# Side-chain swaps in a nanobody against a calponin-homology domain

The target was a calponin-homology (CH) domain-containing protein from Euteleostomi, and the sequence used may represent only one domain of it. The site considered here was a largely helical surface with adjoining loops.

Target sequence: MLLDWCRAKTRGYEHVDIQNFSSSWSDGMAFCALVHHFFPEAFDYSQLSPQDRRRNFEVAFSAAETHAECPQLLDVEDMVRMKEPDWKCVYTYIQEFYRCLVQKGLVKTKKS

Starting binder, a nanobody (VHH) of 112 residues: EVQLVESGGGLVQAGGSLRLSCVASGITIENIYMAWYRQPPGNERDWVATILGRATLYADSVKGRFTVSRDNAKNTLYLQMNSLEPEDTATYYCWDERRGIWGQGTLVTVSS

Modelled complex:
Amino acid sequence: MLLDWCRAKTRGYEHVDIQNFSSSWSDGMAFCALVHHFFPEAFDYSQLSPQDRRRNFEVAFSAAETHAECPQLLDVEDMVRMKEPDWKCVYTYIQEFYRCLVQKGLVKTKKS
Amino acid sequence: EVQLVESGGGLVQAGGSLRLSCVASGITIENIYMAWYRQPPGNERDWVATILGRATLYADSVKGRFTVSRDNAKNTLYLQMNSLEPEDTATYYCWDERRGIWGQGTLVTVSS
């Protein structure tokens, strides 16, 4: 289940307690935590603030594109404008991020 | 001015197929979040399908029967509906989440 995967990969990250694919992602910190889990040298998570939503989205989407080759499918200005993102939008993006990580060998799937 | 115009609805027998079109003007729909919703008679609009880039997501009730796709050259979103059932009877709308814009809808009636 994708939600449980997100929760497991972001366990211990300050300001993040993923409960859904909507309000839990609204300040951008969940995106940052998830990306940082896989690419901890991409940016300094401790310097991020939940209040700086634009920066959080920019850092996360840019790092995901640079290090996982995950296209920046979500627009930073759209994310900032929305009080709360549509869960379908977030879910669909995270599916693509997961797929990119599998392609790069950073997430293992069962093989026969 | 941004407009979304749905077409392709009509009366179809159970088990049949229809392809709906949503032609966009005033925006380019490539790589943006778009969705299909439907409103059964006397009910609220229900989410049907989402497309973001190449990633797609479907409501459980239509998974395996409906396919959302996009033709960037025609700036058109499609919904291919197969194995239609009377429960699929509804007015179908395409949705541009960024602008909060709906089309006027196209009626699909599935008779048994």
């Amino acid at each position: 289940m994708l939600l449980d995967w997100c929760r497991a990969k972001t366990r211990g990250y300050e300001h993040v307690d993923i409960q859904n694919f909507s309000s839990s992602w609204s300040d951008g910190m969940a995106f940052c935590a998830l990306v940082h889990h896989f690419f901890p040298e991409a940016f300094d998570y401790s310097q991020l603030s939940p209040q700086d939503r634009r920066r959080n989205f920019e850092v996360a989407f840019s790092a995901a594109e640079t290090h996982a080759e995950c296209p920046q499918l979500l627009d930073v200005e759209d994310m900032v404008r929305m009080k709360e993102p549509d869960w379908k939008c977030v879910y669909t993006y995270i599916q693509e991020f997961y797929r990119c990580l599998v392609q790069k060998g950073l997430v293992k799937t069962k093989k026969s | 001015e941004v407009q979304l115009v749905e077409s392709g609805g009509g009366l179809v027998q159970a088990g049949g197929s229809l392809r709906l079109s949503c032609v966009a003007s005033g925006i380019t729909i490539e790589n943006i979040y778009m969705a299909w919703y439907r409103q059964p008679p006397g009910n609220e609009r229900d989410w049907v399908a989402t497309i973001l880039g190449r990633a797609t997501l479907y409501a459980d009730s239509v998974k395996g029967r409906f396919t959302v796709s996009r033709d960037n050259a025609k700036n058109t979103l499609y919904l291919q509906m197969n194995s239609l059932e009377p429960e699929d009877t509804a007015t179908y709308y395409c949705w541009d989440e960024r602008r909060g814009i709906w089309g006027q809808g196209t009626l699909v009636t599935v008779s048994s």

The site comprised the target's helical residues Asp78, Trp87, Lys88, Cys89, Tyr91, Thr92, Tyr93, Gln95 and Glu96, and its loop residues Pro71, Leu73, Leu74, Asp75, Met82 and Asp86. Numbering is sequential along each chain and follows no antibody scheme.

All structures and binding changes were computed, and none was measured. A script chose the swaps, all in the binder, and applied them to the running best. Initially this was the starting design, which could not be placed reliably on the target.

## Trial 1: Tyr33→Gln, Thr56→His, Arg98→Thr

The model suggested that Tyr33→Gln, Thr56→His and Arg98→Thr left affinity for the target lower than before. The swaps removed an aromatic ring from CDR1, added bulk to CDR2 and took a positive charge from CDR3. Neither design had a reliable placement, so contacts could not explain the loss. The starting design was kept.

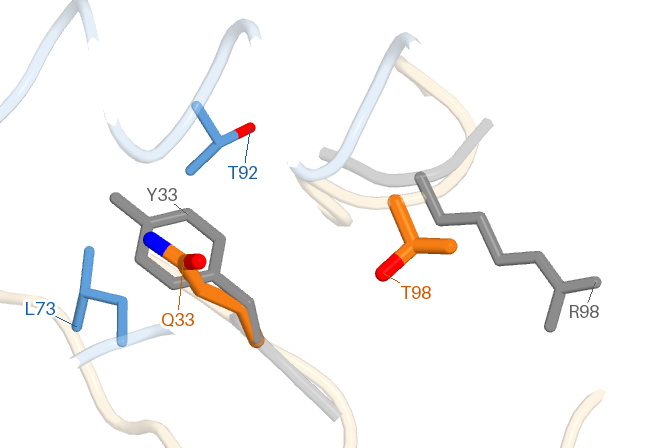
Tyr33→Gln and Arg98→Thr near target Leu73 and Thr92, with the old binder laid onto the new pose, old side chains in gray, new ones in orange and target residues in blue. Here and below, any dashes link polar atoms that lie close in one sampled model; the discussion ignores those that don't recur across predictions.

## Trial 2: Leu52→Trp, Arg54→Lys

With Leu52→Trp and Arg54→Lys present, the binder's hold on the target was predicted to loosen. Within CDR2, the first swap greatly enlarged a hydrophobic side chain and the second preserved a positive charge. The binding arrangement remained uncertain, and the pair was dropped.

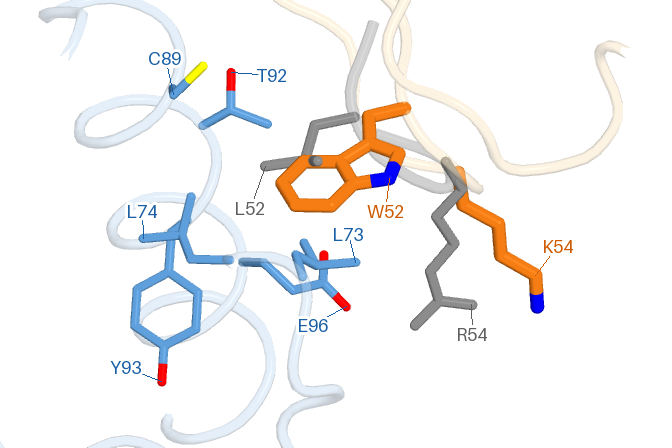
Leu52→Trp and Arg54→Lys with target Leu73, Leu74, Cys89, Thr92, Tyr93 and Glu96.

## Trial 3: Tyr33→Lys, Thr50→Asn, Arg98→Tyr

Relative to the running best, Tyr33→Lys, Thr50→Asn and Arg98→Tyr seemed to disfavor predicted complex formation. A ring and a positive charge effectively traded places between CDR1 and CDR3, while position 50 in CDR2 stayed polar. No dependable interface emerged to show which change mattered, and none was retained.

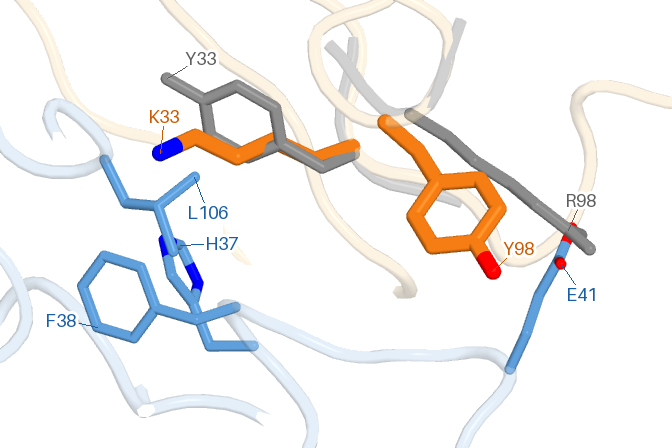
Arg98→Tyr and Tyr33→Lys with target His37, Phe38, Glu41 and Leu106, the old binder laid onto the new pose.

## Trial 4: Leu52→Val, Thr56→Asp

The model suggested that Leu52→Val and Thr56→Asp lowered affinity. These CDR2 swaps shortened a hydrophobic side chain and introduced a negative charge. The complex was again too uncertain to interpret, and the starting design remained the running best.

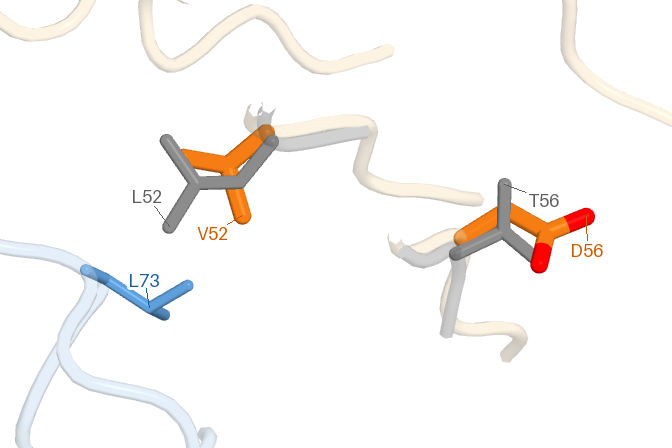
Leu52→Val and Thr56→Asp near target Leu73, with the old binder laid onto the new pose.

## Trial 5: Thr50→Val, Arg54→Tyr, Glu97→Gln

With Thr50→Val, Arg54→Tyr and Glu97→Gln in place, the binder's hold was predicted to tighten. A well-defined complex now appeared. In CDR2, Val50 rested against target Lys88, while Tyr54 lay against target Glu96 and Arg99 and formed a hydrogen bond to Glu96 through its backbone. In CDR3, Gln97 only grazed target Met82 and Cys89.

Valine may have suited the hydrocarbon stem of the lysine, tyrosine offered a broad packing surface, and glutamine removed a negative charge near an acidic stretch of the target. Their contributions were not separated, and all three were carried forward.

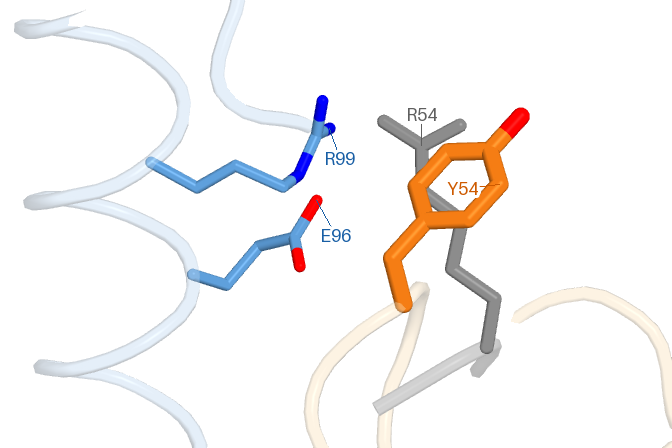
Arg54→Tyr beside target Glu96 and Arg99.

## Trial 6: Gly53→Pro

Against the new running best, Gly53→Pro strongly disfavored complex formation in the model. The CDR2 glycine had only brushed target Leu73 and Glu96, yet the proline variant could no longer be positioned with confidence. Proline restricts the backbone and lacks an amide hydrogen, so it probably disturbed the turn between binder Leu52 and Tyr54. Glycine was kept.

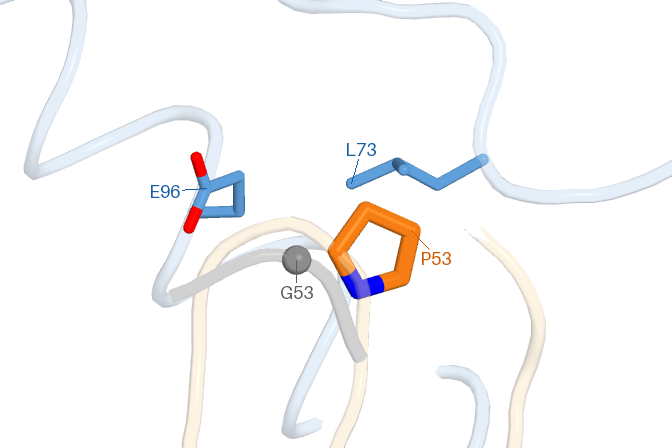
Gly53→Pro near target Leu73 and Glu96, with the variant laid onto the earlier design's pose.

## Trial 7: Tyr33→Glu, Leu52→Ile, Gly53→Tyr

The model suggested that Tyr33→Glu, Leu52→Ile and Gly53→Tyr left affinity far lower than before. Binder Tyr33 had contacted target Lys88 and Cys89, and Leu52 had nestled among target Leu73, Leu74, Thr92 and Tyr93. The variant had no trustworthy placement. An acid replacing the ring, altered branching at position 52 or bulk in the turn could each have been responsible. The set was discarded.

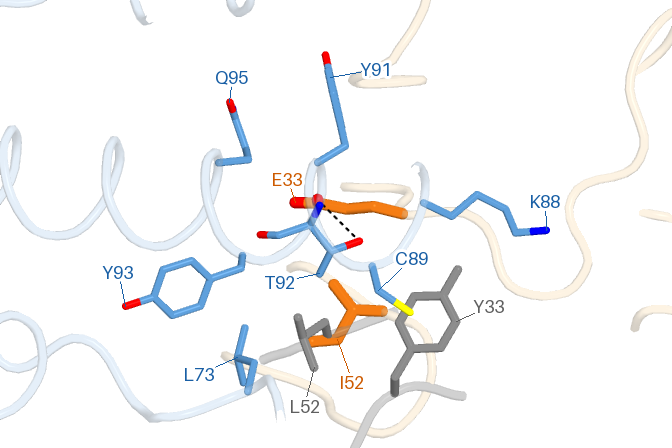
Leu52→Ile and Tyr33→Glu with target Leu73, Lys88, Cys89, Tyr91, Thr92, Tyr93 and Gln95.

## Trial 8: Leu57→Pro

Once Leu57→Pro was present, the binder's hold was predicted to loosen greatly. The CDR2 leucine had lain across target Trp87, Lys88 and Tyr91, whereas the proline variant lacked a well-defined interface. This part of a nanobody usually forms a β-strand, which proline suits poorly, so backbone distortion was a plausible cause. The swap was not retained.

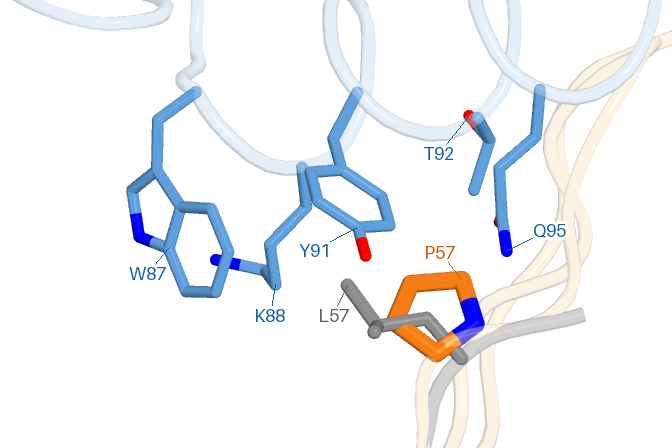
Leu57→Pro with target Trp87, Lys88, Tyr91, Thr92 and Gln95, the variant laid onto the earlier design's pose.

## Trial 9: Tyr33→Val, Gly53→Asn

Relative to the running best, Tyr33→Val and Gly53→Asn seemed to disfavor the modelled complex strongly. The binder's placement became unreliable again. Valine may have been too short to reach target Lys88 and Cys89 as the ring had, and asparagine may have crowded the turn beside target Leu73 and Glu96. The two effects could not be distinguished, and both swaps were dropped.

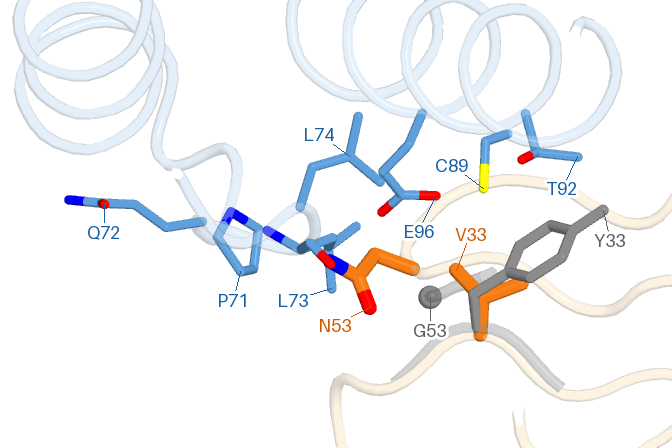
Tyr33→Val and Gly53→Asn with target Pro71, Gln72, Leu73, Leu74, Cys89, Thr92 and Glu96, the variant laid onto the earlier design's pose.

## Trial 10: Tyr33→His

The model suggested that Tyr33→His left affinity much higher than before. The smaller ring kept the contact with target Cys89 but gave up that with Lys88. Elsewhere, binder Tyr54 gained packing against target Pro71 and Leu73, and a new hydrogen bond to Glu96 replaced the one from its backbone. Binder Asn31 lost contact with target Leu73, as did binder Leu52 with target Tyr93.

The local contacts did not explain so large a gain, although histidine may have let CDR2 settle more favorably. This variant became the running best.

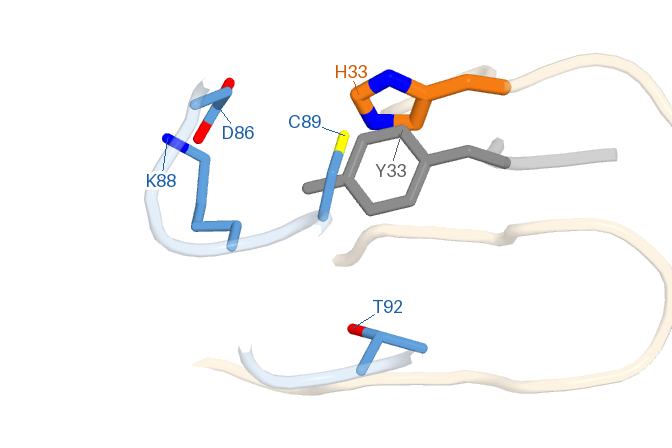
Tyr33→His with target Asp86, Lys88, Cys89 and Thr92.

## Trial 11: Trp95→Tyr, Arg98→Gln

With Trp95→Tyr and Arg98→Gln in CDR3, the binder's hold was predicted to loosen sharply. Binder Trp95 had skimmed target Asp86, while Tyr95 made no persistent contact. Arg98 had formed salt bridges with target Asp75 and Asp78, whereas Gln98 kept only packing and a hydrogen bond with Asp78. Binder Gln97 gained a hydrogen bond to target Asp86.

Losing a positive charge opposite the aspartates was a likely cost, though the tryptophan may also have supported the loop. Neither swap was kept.

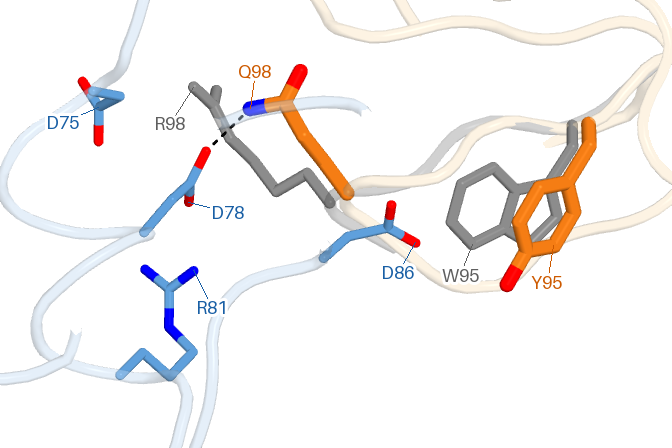
Arg98→Gln and Trp95→Tyr with target Asp75, Asp78, Arg81 and Asp86.

## Trial 12: Leu52→Phe, Arg98→Met

Compared with the running best, Leu52→Phe and Arg98→Met made complex formation much less favorable in the model. The variant could not be placed with any certainty. Phenylalanine may have fitted poorly where leucine had met target Leu73, Leu74 and Thr92, and uncharged methionine could not reproduce the salt bridges to target Asp75 and Asp78. Either could have accounted for the result, and the pair was set aside.

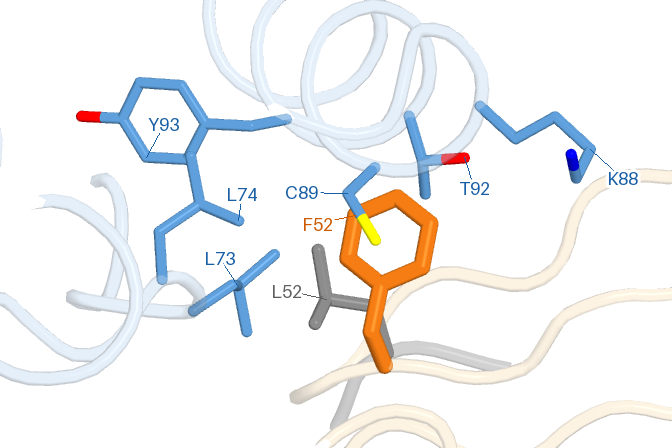
Leu52→Phe with target Leu73, Leu74, Lys88, Cys89, Thr92 and Tyr93, the variant laid onto the earlier design's pose.

## Trial 13: Ile32→Lys

The model suggested that Ile32→Lys reduced affinity. The CDR1 isoleucine had made no lasting contact with the target, and the lysine only just reached target Asp75. A positive charge near an acid was therefore insufficient here, though the contacts did not explain the decline. Isoleucine was retained.

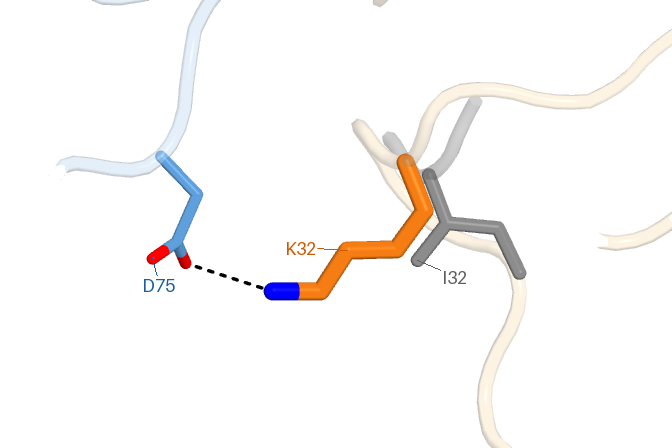
Ile32→Lys near target Asp75.

## Trial 14: His33→Tyr, Leu57→Thr

With His33→Tyr and Leu57→Thr together, the binder's hold was predicted to tighten. Where histidine had touched only target Cys89, the restored tyrosine lay against Asp86, Lys88 and Cys89 and formed hydrogen bonds to Asp86 and the Cys89 backbone. Binder Thr57 gave up leucine's contact with target Lys88, stayed against Tyr91 and added a hydrogen bond to Thr92. Binder Leu52 regained contact with target Tyr93.

This design differed from the trial 5 design only at position 57, so threonine was evidently the better partner for Tyr33. Its smaller size and hydroxyl group may have allowed closer seating on the target helix. Both swaps were carried forward.

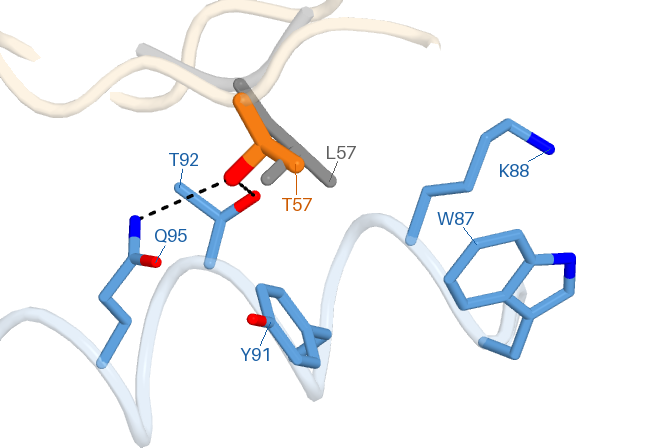
Leu57→Thr with target Trp87, Lys88, Tyr91, Thr92 and Gln95.

## Trial 15: Ile32→Lys, Thr57→Leu

Relative to the running best, Ile32→Lys and Thr57→Leu seemed to leave predicted complex formation essentially unaffected. Binder Lys32, unlike the isoleucine, engaged the target, forming salt bridges with Asp75 and Asp78, while binder Arg98 lost its own bridge to Asp78. Leu57 recovered contact with target Lys88 and kept Tyr91 but could not hydrogen-bond to Thr92. Binder Trp95 and Gln97 gained contacts with target Asp86, and Leu52 lost one with target Cys89.

These gains and losses may have cancelled. Together with trial 13, the result suggested that the value of Lys32 depended on the rest of the binder. The running best was unchanged.

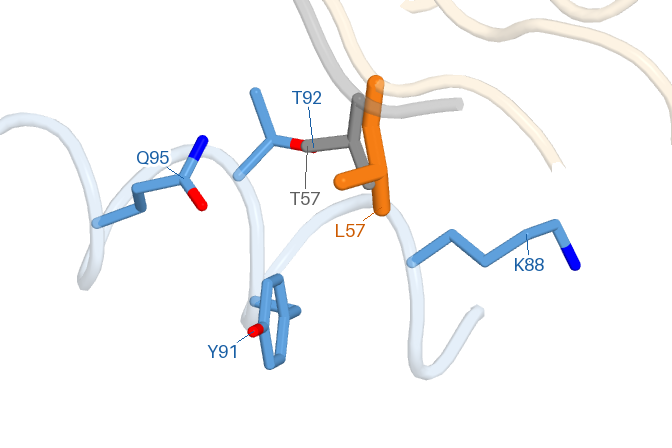
Thr57→Leu with target Lys88, Tyr91, Thr92 and Gln95.

## Trial 16: Tyr33→Phe

The model suggested that Tyr33→Phe left affinity about where it was. Phenylalanine preserved the packing against target Asp86, Lys88 and Cys89 but lacked the hydrogen bonds to Asp86 and the Cys89 backbone. The ring therefore appeared to matter more than its hydroxyl, whose bonds may only have repaid the cost of leaving water. Tyrosine stayed.

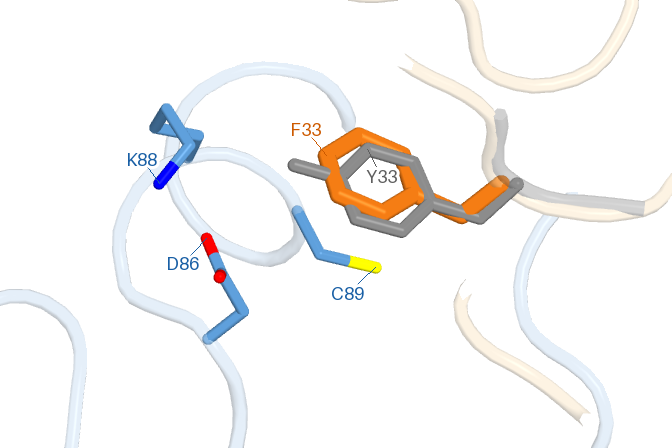
Tyr33→Phe with target Asp86, Lys88 and Cys89.

## Trial 17: Leu52→Gly, Thr57→Leu

Given Leu52→Gly and Thr57→Leu, the binder's hold was predicted to loosen considerably. Leu52 had filled the space among target Leu73, Leu74, Cys89, Thr92 and Tyr93, whereas glycine merely brushed Leu73, Thr92 and Glu96. Leu57 contacted target Trp87, Lys88 and Tyr91 without the hydrogen bond to Thr92.

The binder also shifted, and its Tyr33 lost contact with target Asp86 and the bond to the Cys89 backbone. Binder Asn31 gained contact with target Pro71, while Tyr54 reached target Arg99 and regained its backbone bond to Glu96. Emptying the hydrophobic patch probably contributed, but Leu57 had also been the poorer partner for Tyr33. Neither swap was kept.

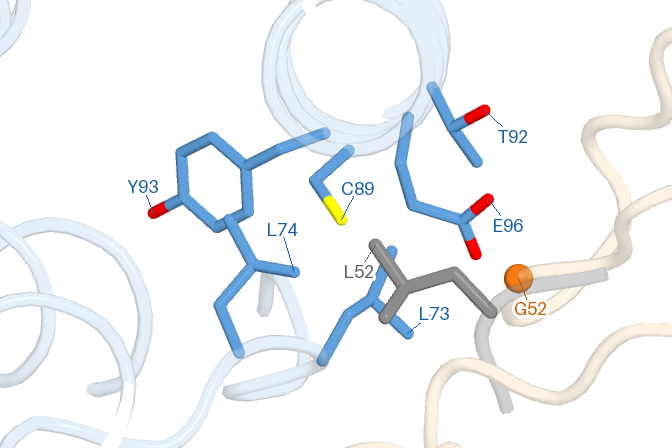
Leu52→Gly with target Leu73, Leu74, Cys89, Thr92, Tyr93 and Glu96.

## The final design

The best design overall came from trial 14 and carried Thr50→Val, Arg54→Tyr, Leu57→Thr and Glu97→Gln, with position 33 back at its original tyrosine. It had a confidently modelled interface and was predicted to bind far better than the start.

Final sequence: EVQLVESGGGLVQAGGSLRLSCVASGITIENIYMAWYRQPPGNERDWVAVILGYATTYADSVKGRFTVSRDNAKNTLYLQMNSLEPEDTATYYCWDQRRGIWGQGTLVTVSS

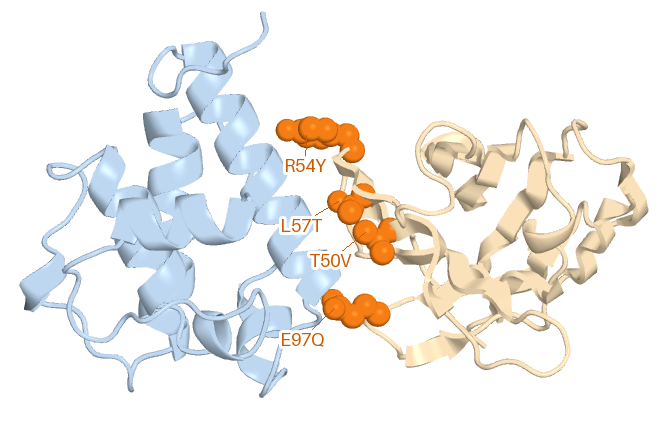
The final complex, with the target in pale blue, the binder in pale orange and the side chains that differ from the start as orange spheres.

## What the target wants from a binder

The predictions favored an interface built around CDR2. Binder Leu52 occupied the largely hydrophobic patch of target Leu73, Leu74, Cys89, Thr92 and Tyr93, and Tyr54 added a ring against target Pro71 and Leu73 with a hydrogen bond to Glu96. Small, polar Thr57 suited target Tyr91 and Thr92, while the backbone of binder Thr56 bonded to target Gln95. Binder Val50 and framework Trp47 provided nonpolar surface against target Lys88, with Trp47 also meeting target Trp87.

Outside CDR2, the predictions favored a ring at binder position 33 near target Cys89. Tyrosine and phenylalanine were about equal alongside Thr57, and histidine surpassed tyrosine alongside Leu57. They also favored a positive side chain facing target Asp78, supplied by Arg98, with neutral Gln97 against target Met82.

The clearest changes to avoid were proline at binder position 53 or 57. Every variant that replaced Leu52, Gly53 or Arg98, or removed the ring at position 33, also fared worse, although most carried several swaps and left the individual costs uncertain. An added lysine at position 32 brought no predicted advance over the running best, even when it formed salt bridges.